Q: The target is an arthropod sorbitol dehydrogenase: MAEDNITAVLYKAQDMRLEQRPIPSPGTGEVLIRIRSVGICGSDVHYWWKGRTGRFVVEAPIVLGHESSGEIVQCGPGVKHLKPGDRVAIEPGVPCRTCEHCKIGRYNICTDVQFCATPPVDGTLTRYYIHPADFCFK

The starting minibinder is: GSDSFSGYGLIFRAPFRPKSPEDARRLARELREFAEKRKGGPAEIEYDEDDNVVTLLVNIDSLSTEDLSAYFKLIFDPAEKYSVEIDEN

Here is the predicted structure of the unmutated complex.
């Protein structure tokens, strides 16, 4: 109640709105991050301008931003290497951990990666963001 | 400091990489003029002379939806005028 969750939501090309969203709770292996800084790059601008990149179309409201840093405010169950107050950079690409490449530890070539601000995955231009702890780095 | 970018602020950063120091100075001036017209606007412009990078920083905590849209348009427009690059990911 003392803090808001101001969020920049893109509804369609060039229609970005500031709105409040519920503050989420982190599940197992996740952390809640208070975002401090978000870098805006070409892909964010393209989604904003055209509402699409190739076959990825903004068909539902989405939050942009994927180059971000912030402060851990809450850790979900099982998180051992991070604690509230830690400042982290967010790795925006989260591998699926179940494809053949992930099973042998080659996460960098995962075929089913979930990437911040790529439809339908929300990005980080929001005050509070949930992310897997393993992809947040001090 | 009187920097509004401390504390709980949520900041977005838009780096521009103009081709020359003269283009960088021109871009920085135009960005500053835009921000000043918005009266108490929550924006700052930084220039890194070593890397020739101009960065627009905008604190969205007190920003209106109208101002947010204006800043995104501002980021988009200079790419055509100053031959600046915005990396795509």
């Amino acid at each position: 109640m003392a803090e808001d969750n101001i969020t920049a939501v893109l509804y369609k090309a060039q229609d970005m709105r500031l709105e409040q969203r519920p503050i989420p709770s982190p599940g197992t292996g996740e952390v809640l991050i208070r975002i401090r800084s978000v870098g805006i790059c070409g892909s964010d601008v393209h989604y904003w301008w055209k509402g699409r990149t190739g076959r990825f179309v903004v068909e539902a409201p989405i939050v942009l931003g994927h180059e971000s840093s912030g402060e851990i405010v809450q850790c979900g169950p099982g998180v051992k290497h991070l604690k509230p107050g830690d400042r982290v950079a967010i790795e925006p690409g989260v591998p699926c951990r179940t494809c053949e490449h992930c099973k042998i530890g080659r996460y960098n070539i995962c075929t089913d990666v979930q990437f911040c601000a790529t439809p339908p995955v929300d990005g980080t231009l929001t005050r509070y963001y949930i992310h897997p702890a393993d992809f947040c780095f001090k | 400091g009187s920097d509004s970018f401390s504390g709980y602020g949520l900041i977005f950063r838009a780096p521009f990489r103009p081709k020359s120091p003269e283009d960088a100075r021109r871009l920085a001036r135009e960005l500053r003029e835009f921000a000043e017209k918005r009266k108490g606007g929550p924006a700052e412009i930084e220039y890194d002379e070593d890397d020739n990078v101009v960065t627009l920083l905008v604190n969205i905590d007190s920003l209106s939806t109208e101002d947010l849209s204006a800043y995104f348009k501002l980021i988009f427009d200079p790419a055509e005028k100053y031959s600046v690059e915005i990396d795509e990911n």

A: The structures and binding effects that follow, however plausible, are computed rather than measured.

Q: Is predicted binding lower or higher after the binder mutations L10→H/R13→L/D61→W/F72→Y?

A: Much lower. W61 gains nonpolar contacts but gives up the salt bridge to target R127, and Y72 loses target I40. H10 hydrogen-bonds to the target backbone, which may not repay placing a polar ring against target I35.

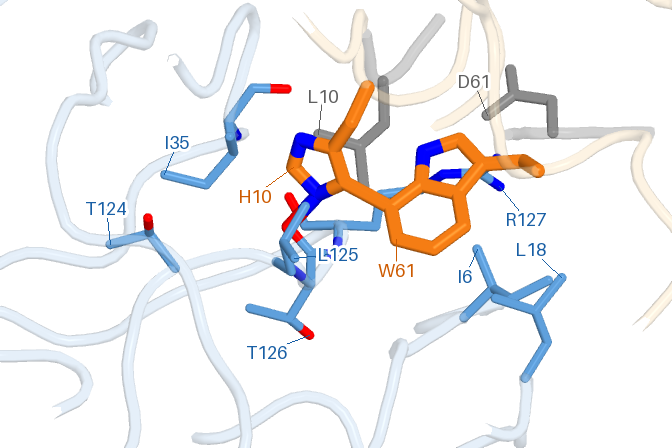
L10→H/D61→W near target I35 and R127, with old side chains gray, new ones orange and target residues blue. Throughout, dashed lines are the polar contacts of just the one model drawn; a bond that most other predictions lack is treated as absent in the text.

Q: Is complex formation predicted to be favoured or disfavoured by T65→L/F72→A/K73→G/D87→N?

A: Strongly disfavoured, and the mutant has no reliable placement. In the incumbent, still the starting design, F72 and K73 lean on target W48 and T65 hydrogen-bonds to the backbone of target L18. Replacing them plausibly unseats the binder's second helix, where all three sit.

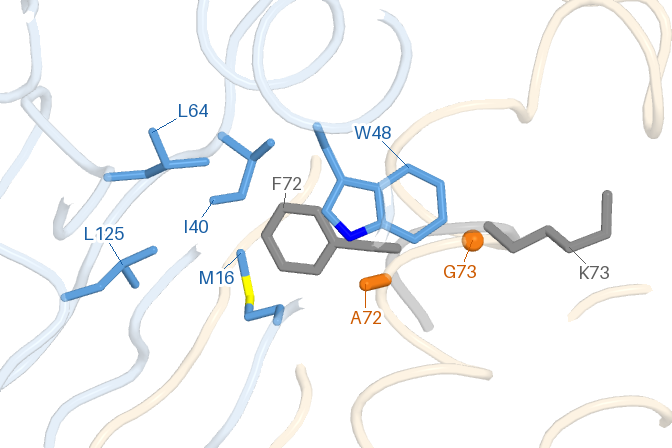
F72→A/K73→G beside target M16, I40 and W48.

Q: Is modelled binding lost with G9→F/R13→L/L63→K?

A: Yes, it declines sharply, leaving the bound arrangement uncertain. Binder loop residues G9 and L63 originally just graze the target, while R13, in the first strand, pairs backbones with target V38 and I40. Added bulk or altered charge could be responsible.

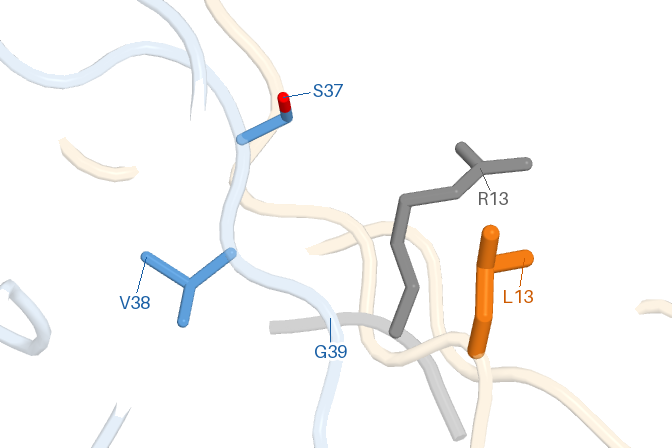
R13→L beside target S37, V38 and G39.

Q: Would G9→A/R13→Q/L68→W help or hurt the predicted interaction?

A: Hurt. Q13 adds a hydrogen bond to target S37, but W68 trades target M16 for A8, and binder T65 releases target R17 and L18. The large indole may displace that end of the second helix.

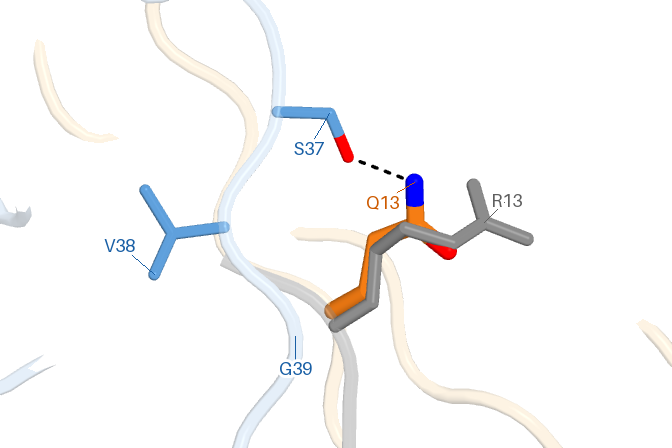
R13→Q alongside target S37, V38 and G39.

Q: Does computed binding survive L10→F/F12→V/A14→V/F72→W intact?

A: No, it weakens. Both new valines in the strand touch target I40, but F10 loses target I35, and W72 leaves target I40 and W48 to lie against A8 and M16. Binder T65 also loses its contacts, suggesting a less well seated helix.

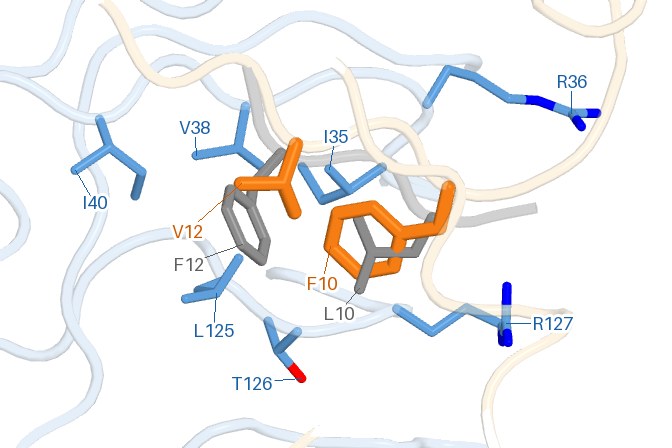
L10→F/F12→V near target I35, I40 and L125.

Q: Is the modelled interaction likely to be reinforced by R13→N/L63→F/I75→P/F76→W?

A: No, likely badly undermined. The binder shifts, W76 loses target W49, and binder F72 loses target I40. Proline lacks the backbone hydrogen a helix needs, so P75 is a suspect, though its effect isn't isolated.

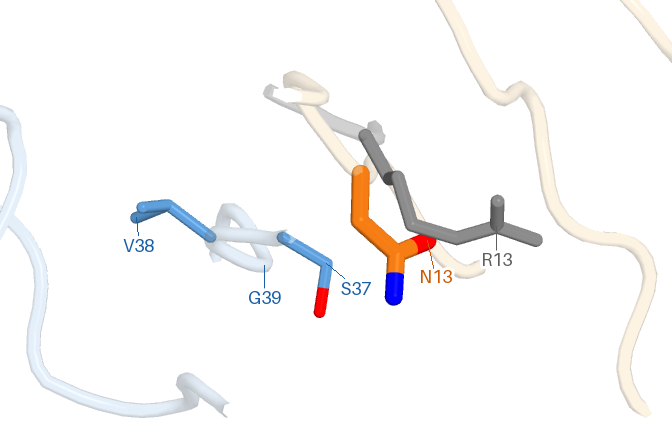
R13→N next to target S37, V38 and G39.

Q: Is predicted binding lower or higher after Y8→S/F76→H/A79→R?

A: Higher, and this mutant becomes the incumbent. Loop residue S8 replaces the tyrosine's packing against target R34 with a backbone hydrogen bond. In the helix, H76 keeps target V45 and W49, while R79 brushes target G42 and V45. The contact changes are modest, and no single mutation can be credited.

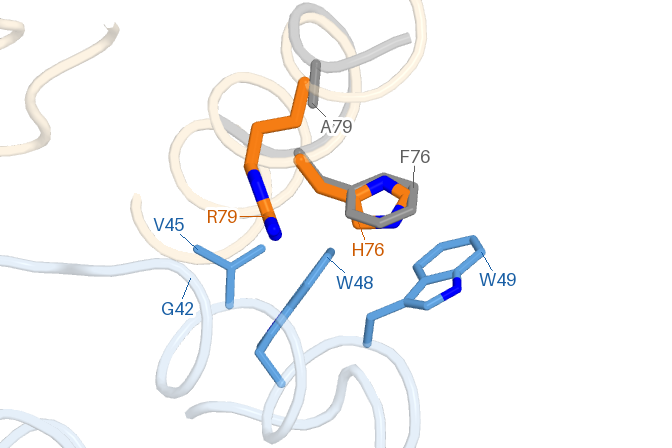
F76→H/A79→R near target G42, V45 and W49.

Q: Do the predictions favour or disfavour complex formation with S8→M/D61→S/L68→F/F72→Y?

A: They disfavour it. F68 reaches more of the target, but S61 reduces the salt bridge with target R127 to a hydrogen bond. Y72 again loses target I40, perhaps because its hydroxyl suits that nonpolar spot poorly.

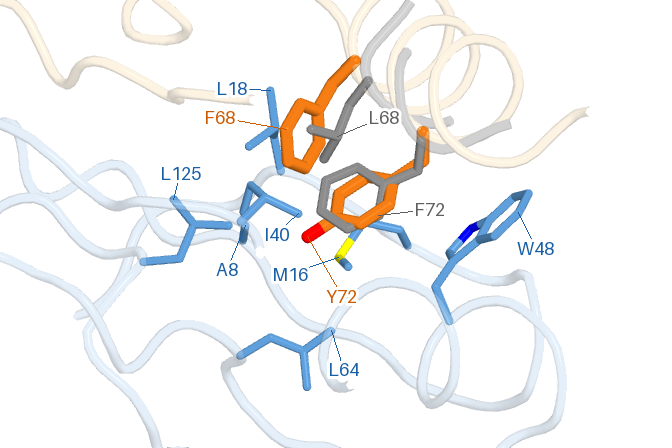
L68→F/F72→Y among target M16, L18, I40 and W48.

Q: Is computed binding lost with G7→P/I11→V/F12→M?

A: No, it's preserved, and the incumbent stays. P7 and V11 retain their backbone hydrogen bonds, which depend little on the side chain, and M12 offers target I40 another hydrophobic partner.

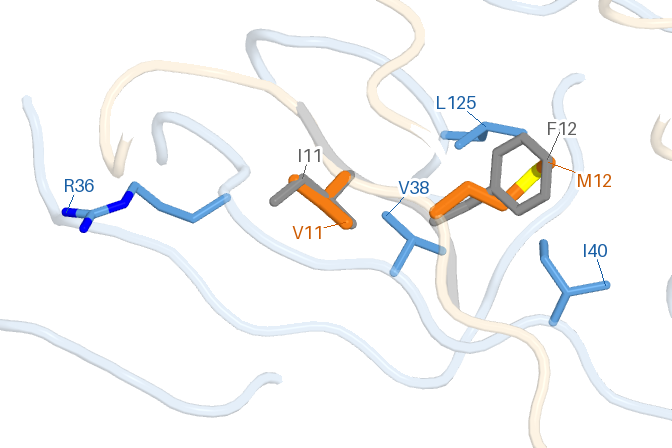
I11→V/F12→M beside target R36, V38 and I40.

Q: Would L10→A/L68→A/D87→N be expected to help or hurt?

A: Hurt. A10 no longer reaches target L125 and T126, and A68 no longer reaches target L18, probably leaving hydrophobic surface poorly covered. N87 also loses the backbone pairing with target G42.

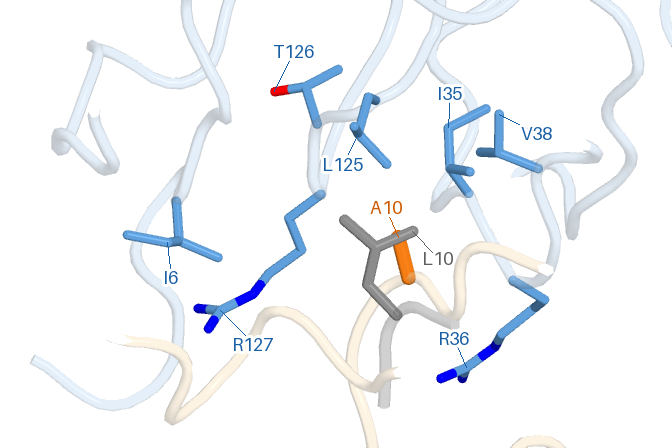
L10→A near target I35, L125 and T126.

Q: Does predicted binding survive S8→W/T65→D/S69→T/I86→M intact?

A: Yes, essentially intact, though the incumbent stands. D65 holds target R17 and the L18 backbone as threonine does. W8 makes no lasting contact, suggesting that the hydrogen bonds of binder S8 are dispensable.

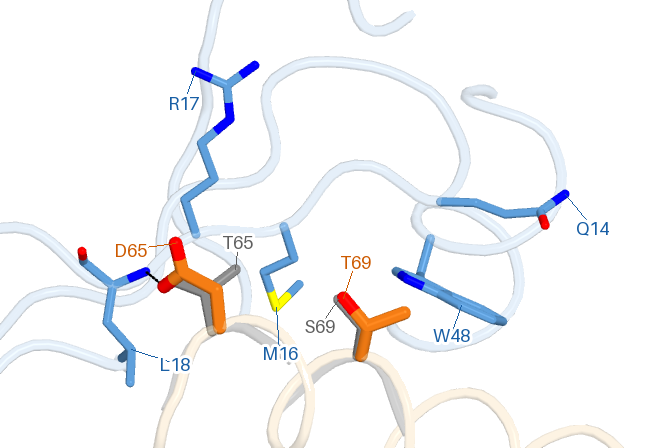
T65→D/S69→T beside target M16, R17 and L18.

Q: Is the computed interaction likely to be reinforced by G7→E/K73→R/E88→P?

A: No, likely left as is, so nothing carries forward. R73 still rests against target W48. E7 gains a salt bridge to target R87, perhaps offset by binder D87 losing its hydrogen bond to target G42.

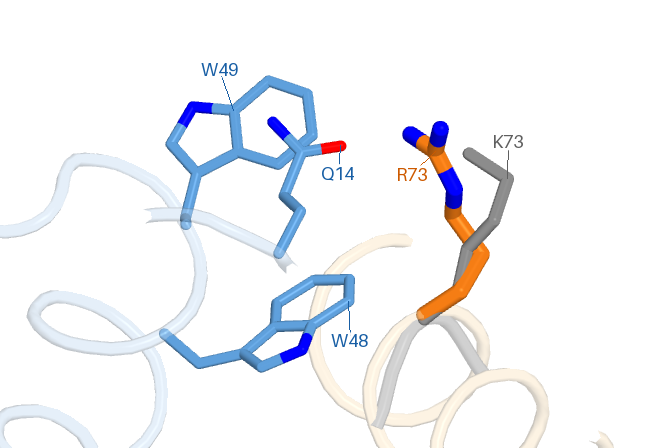
K73→R near target Q14, W48 and W49.

Q: Is modelled binding lower or higher after L10→H/L68→Y/S69→I?

A: Far lower, with no dependable structure of the complex. Both binder leucines normally cover hydrophobic target residues, including I35 and L18, so more polar rings may fit poorly.

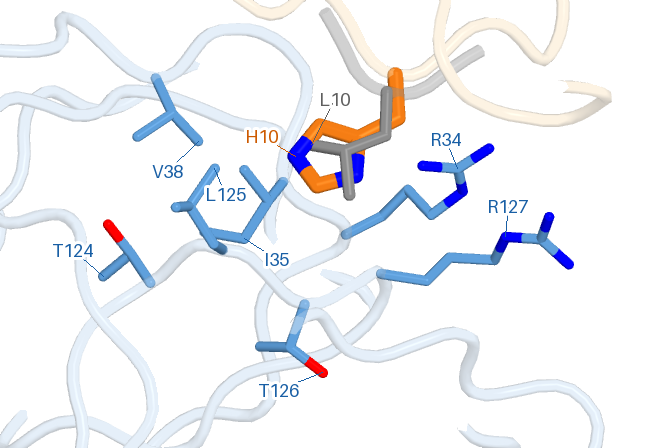
L10→H beside target I35, L125 and T126.

Q: Is complex formation expected to be favoured or disfavoured by F12→W/R13→E/F72→M?

A: Disfavoured. M72 exchanges target I40 for V45, and binder K73 slips off target W48. E13 keeps the strand pairing but reverses the charge, which might also cost something.

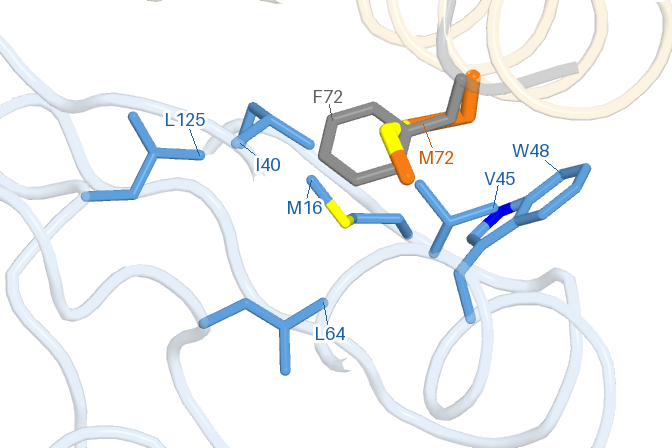
F72→M among target M16, I40, V45 and W48.

Q: Is predicted binding lost with I11→V/F12→Y/H76→F/R79→M?

A: Yes, it declines steeply. Yet V11, Y12 and F76 keep their target partners, and M79 settles against target V45 and H46. The contacts don't explain this result.

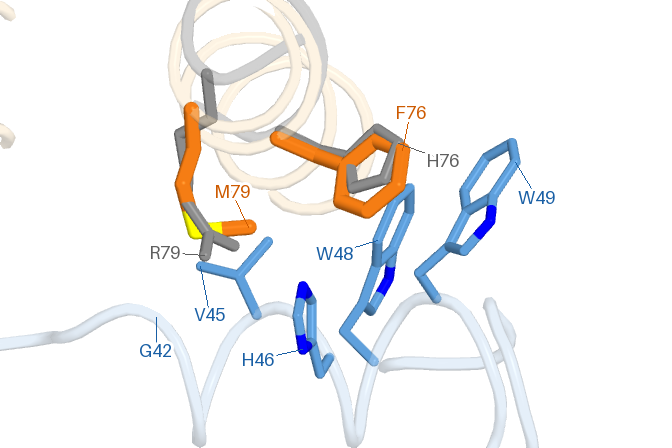
H76→F/R79→M near target V45, H46 and W49.

Q: Would G9→A/F12→M/D87→Y help or hurt the modelled interaction?

A: Neither, really, so the incumbent remains. A9 only skims the target, as glycine does, and M12 keeps target I40 while adding L125. Y87 retains the backbone pairing with target G42 and removes a negative charge near target E67, with no evident net benefit.

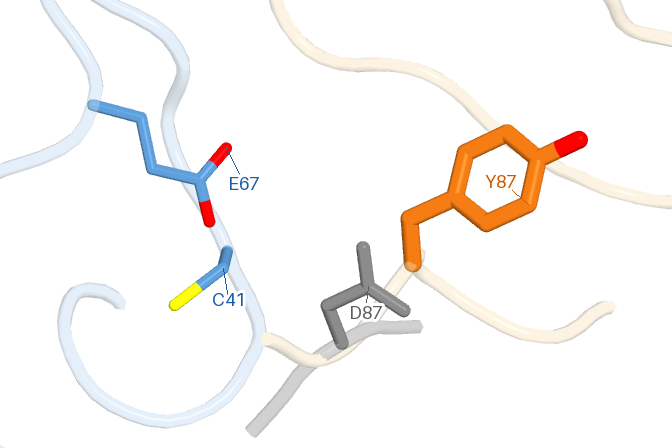
D87→Y near target C41 and E67.

Q: Does computed binding survive I11→V/S69→N/F72→W/R79→L intact?

A: Yes, and it improves, making this the new incumbent. N69, longer than serine, hydrogen-bonds to target W48 and the M16 backbone. W72 keeps target M16, I40 and W48 and adds D44, V45 and L64, while L79 covers target V45 and V11 preserves the strand pairing. The gain belongs to the four mutations together. W72 sits differently in the earlier losing mutant, so its value probably depends on its neighbours.

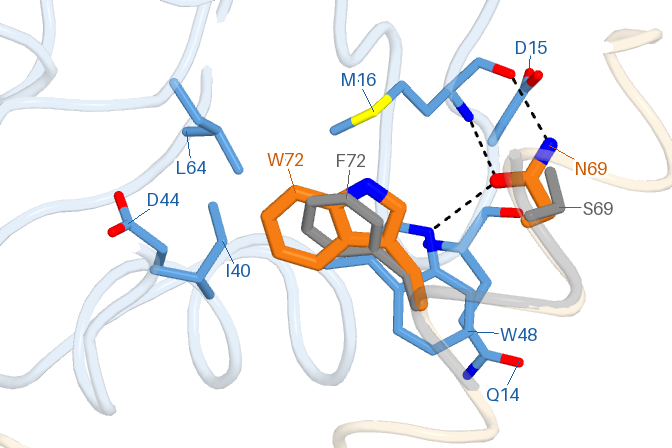
S69→N/F72→W among target M16, I40, D44, W48 and L64.

Q: Is the predicted interaction likely to be reinforced by L10→W/R13→F/P15→W?

A: No, likely undermined. W10 adds target I6, R36 and R127, and F13 lies along target S37, V38 and G39, while W15 finds no stable partner. Binder I60, however, loses target I6 and L18. The bulky W10 may crowd it out, so touching more residues need not mean a better fit.

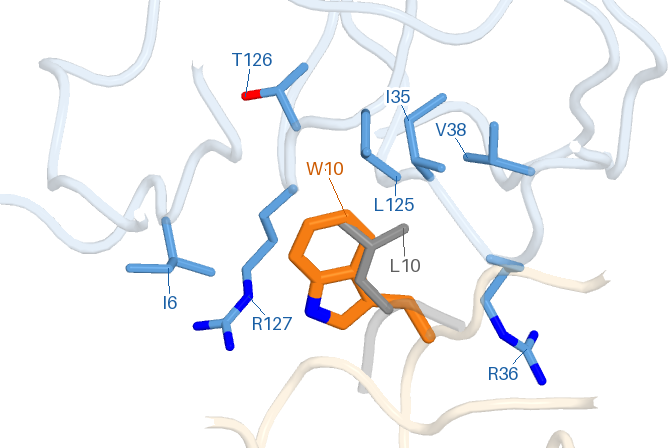
L10→W near target I6, I35, L125 and R127.

Q: Which design comes out best overall?

A: The one carrying Y8→S/I11→V/S69→N/F72→W/F76→H/A79→L, which is predicted to bind far better than the start, with a confidently modelled interface. Its sequence is: GSDSFSGSGLVFRAPFRPKSPEDARRLARELREFAEKRKGGPAEIEYDEDDNVVTLLVNIDSLSTEDLNAYWKLIHDPLEKYSVEIDEN

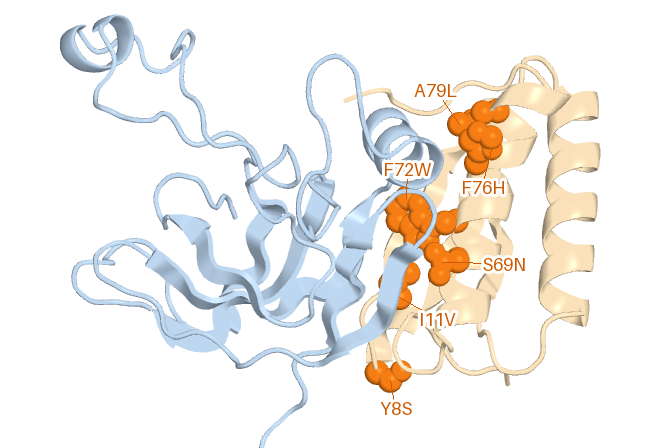
The whole final complex, with the target pale blue, the binder pale orange and the side chains that differ from the start as orange spheres.

Q: What does this target want from a binder?

A: The predictions favour a binder strand that pairs backbones with target R36, V38 and I40 through positions 11 and 13, with hydrophobic side chains alongside: leucine at 10 against target I35 and L125, and phenylalanine or methionine at 12 against target I40. Isoleucine and valine both serve at 11. Every mutant replacing binder L10 or R13 fares worse, although each carries other mutations too, and backbone pairing alone doesn't explain a preference for arginine.

On the binder's second helix, they favour leucine at 68 over target M16 and L18, and a large aromatic at 72 that reaches both target I40 and W48. The best combination has tryptophan there, with a hydrogen-bonding asparagine at 69, histidine at 76 against target V45 and W49, and leucine at 79. Polar contacts complete the interface: aspartate at binder position 61 for target R127, and threonine or aspartate at 65 for the target L18 backbone.

The predictions argue against shrinking the binder's hydrophobic anchors to alanine, putting rings at 10 or 68, using tyrosine at 72, and introducing proline or glycine into the helix. Since the mutations always come in groups, these preferences are inferences from the pattern across mutants.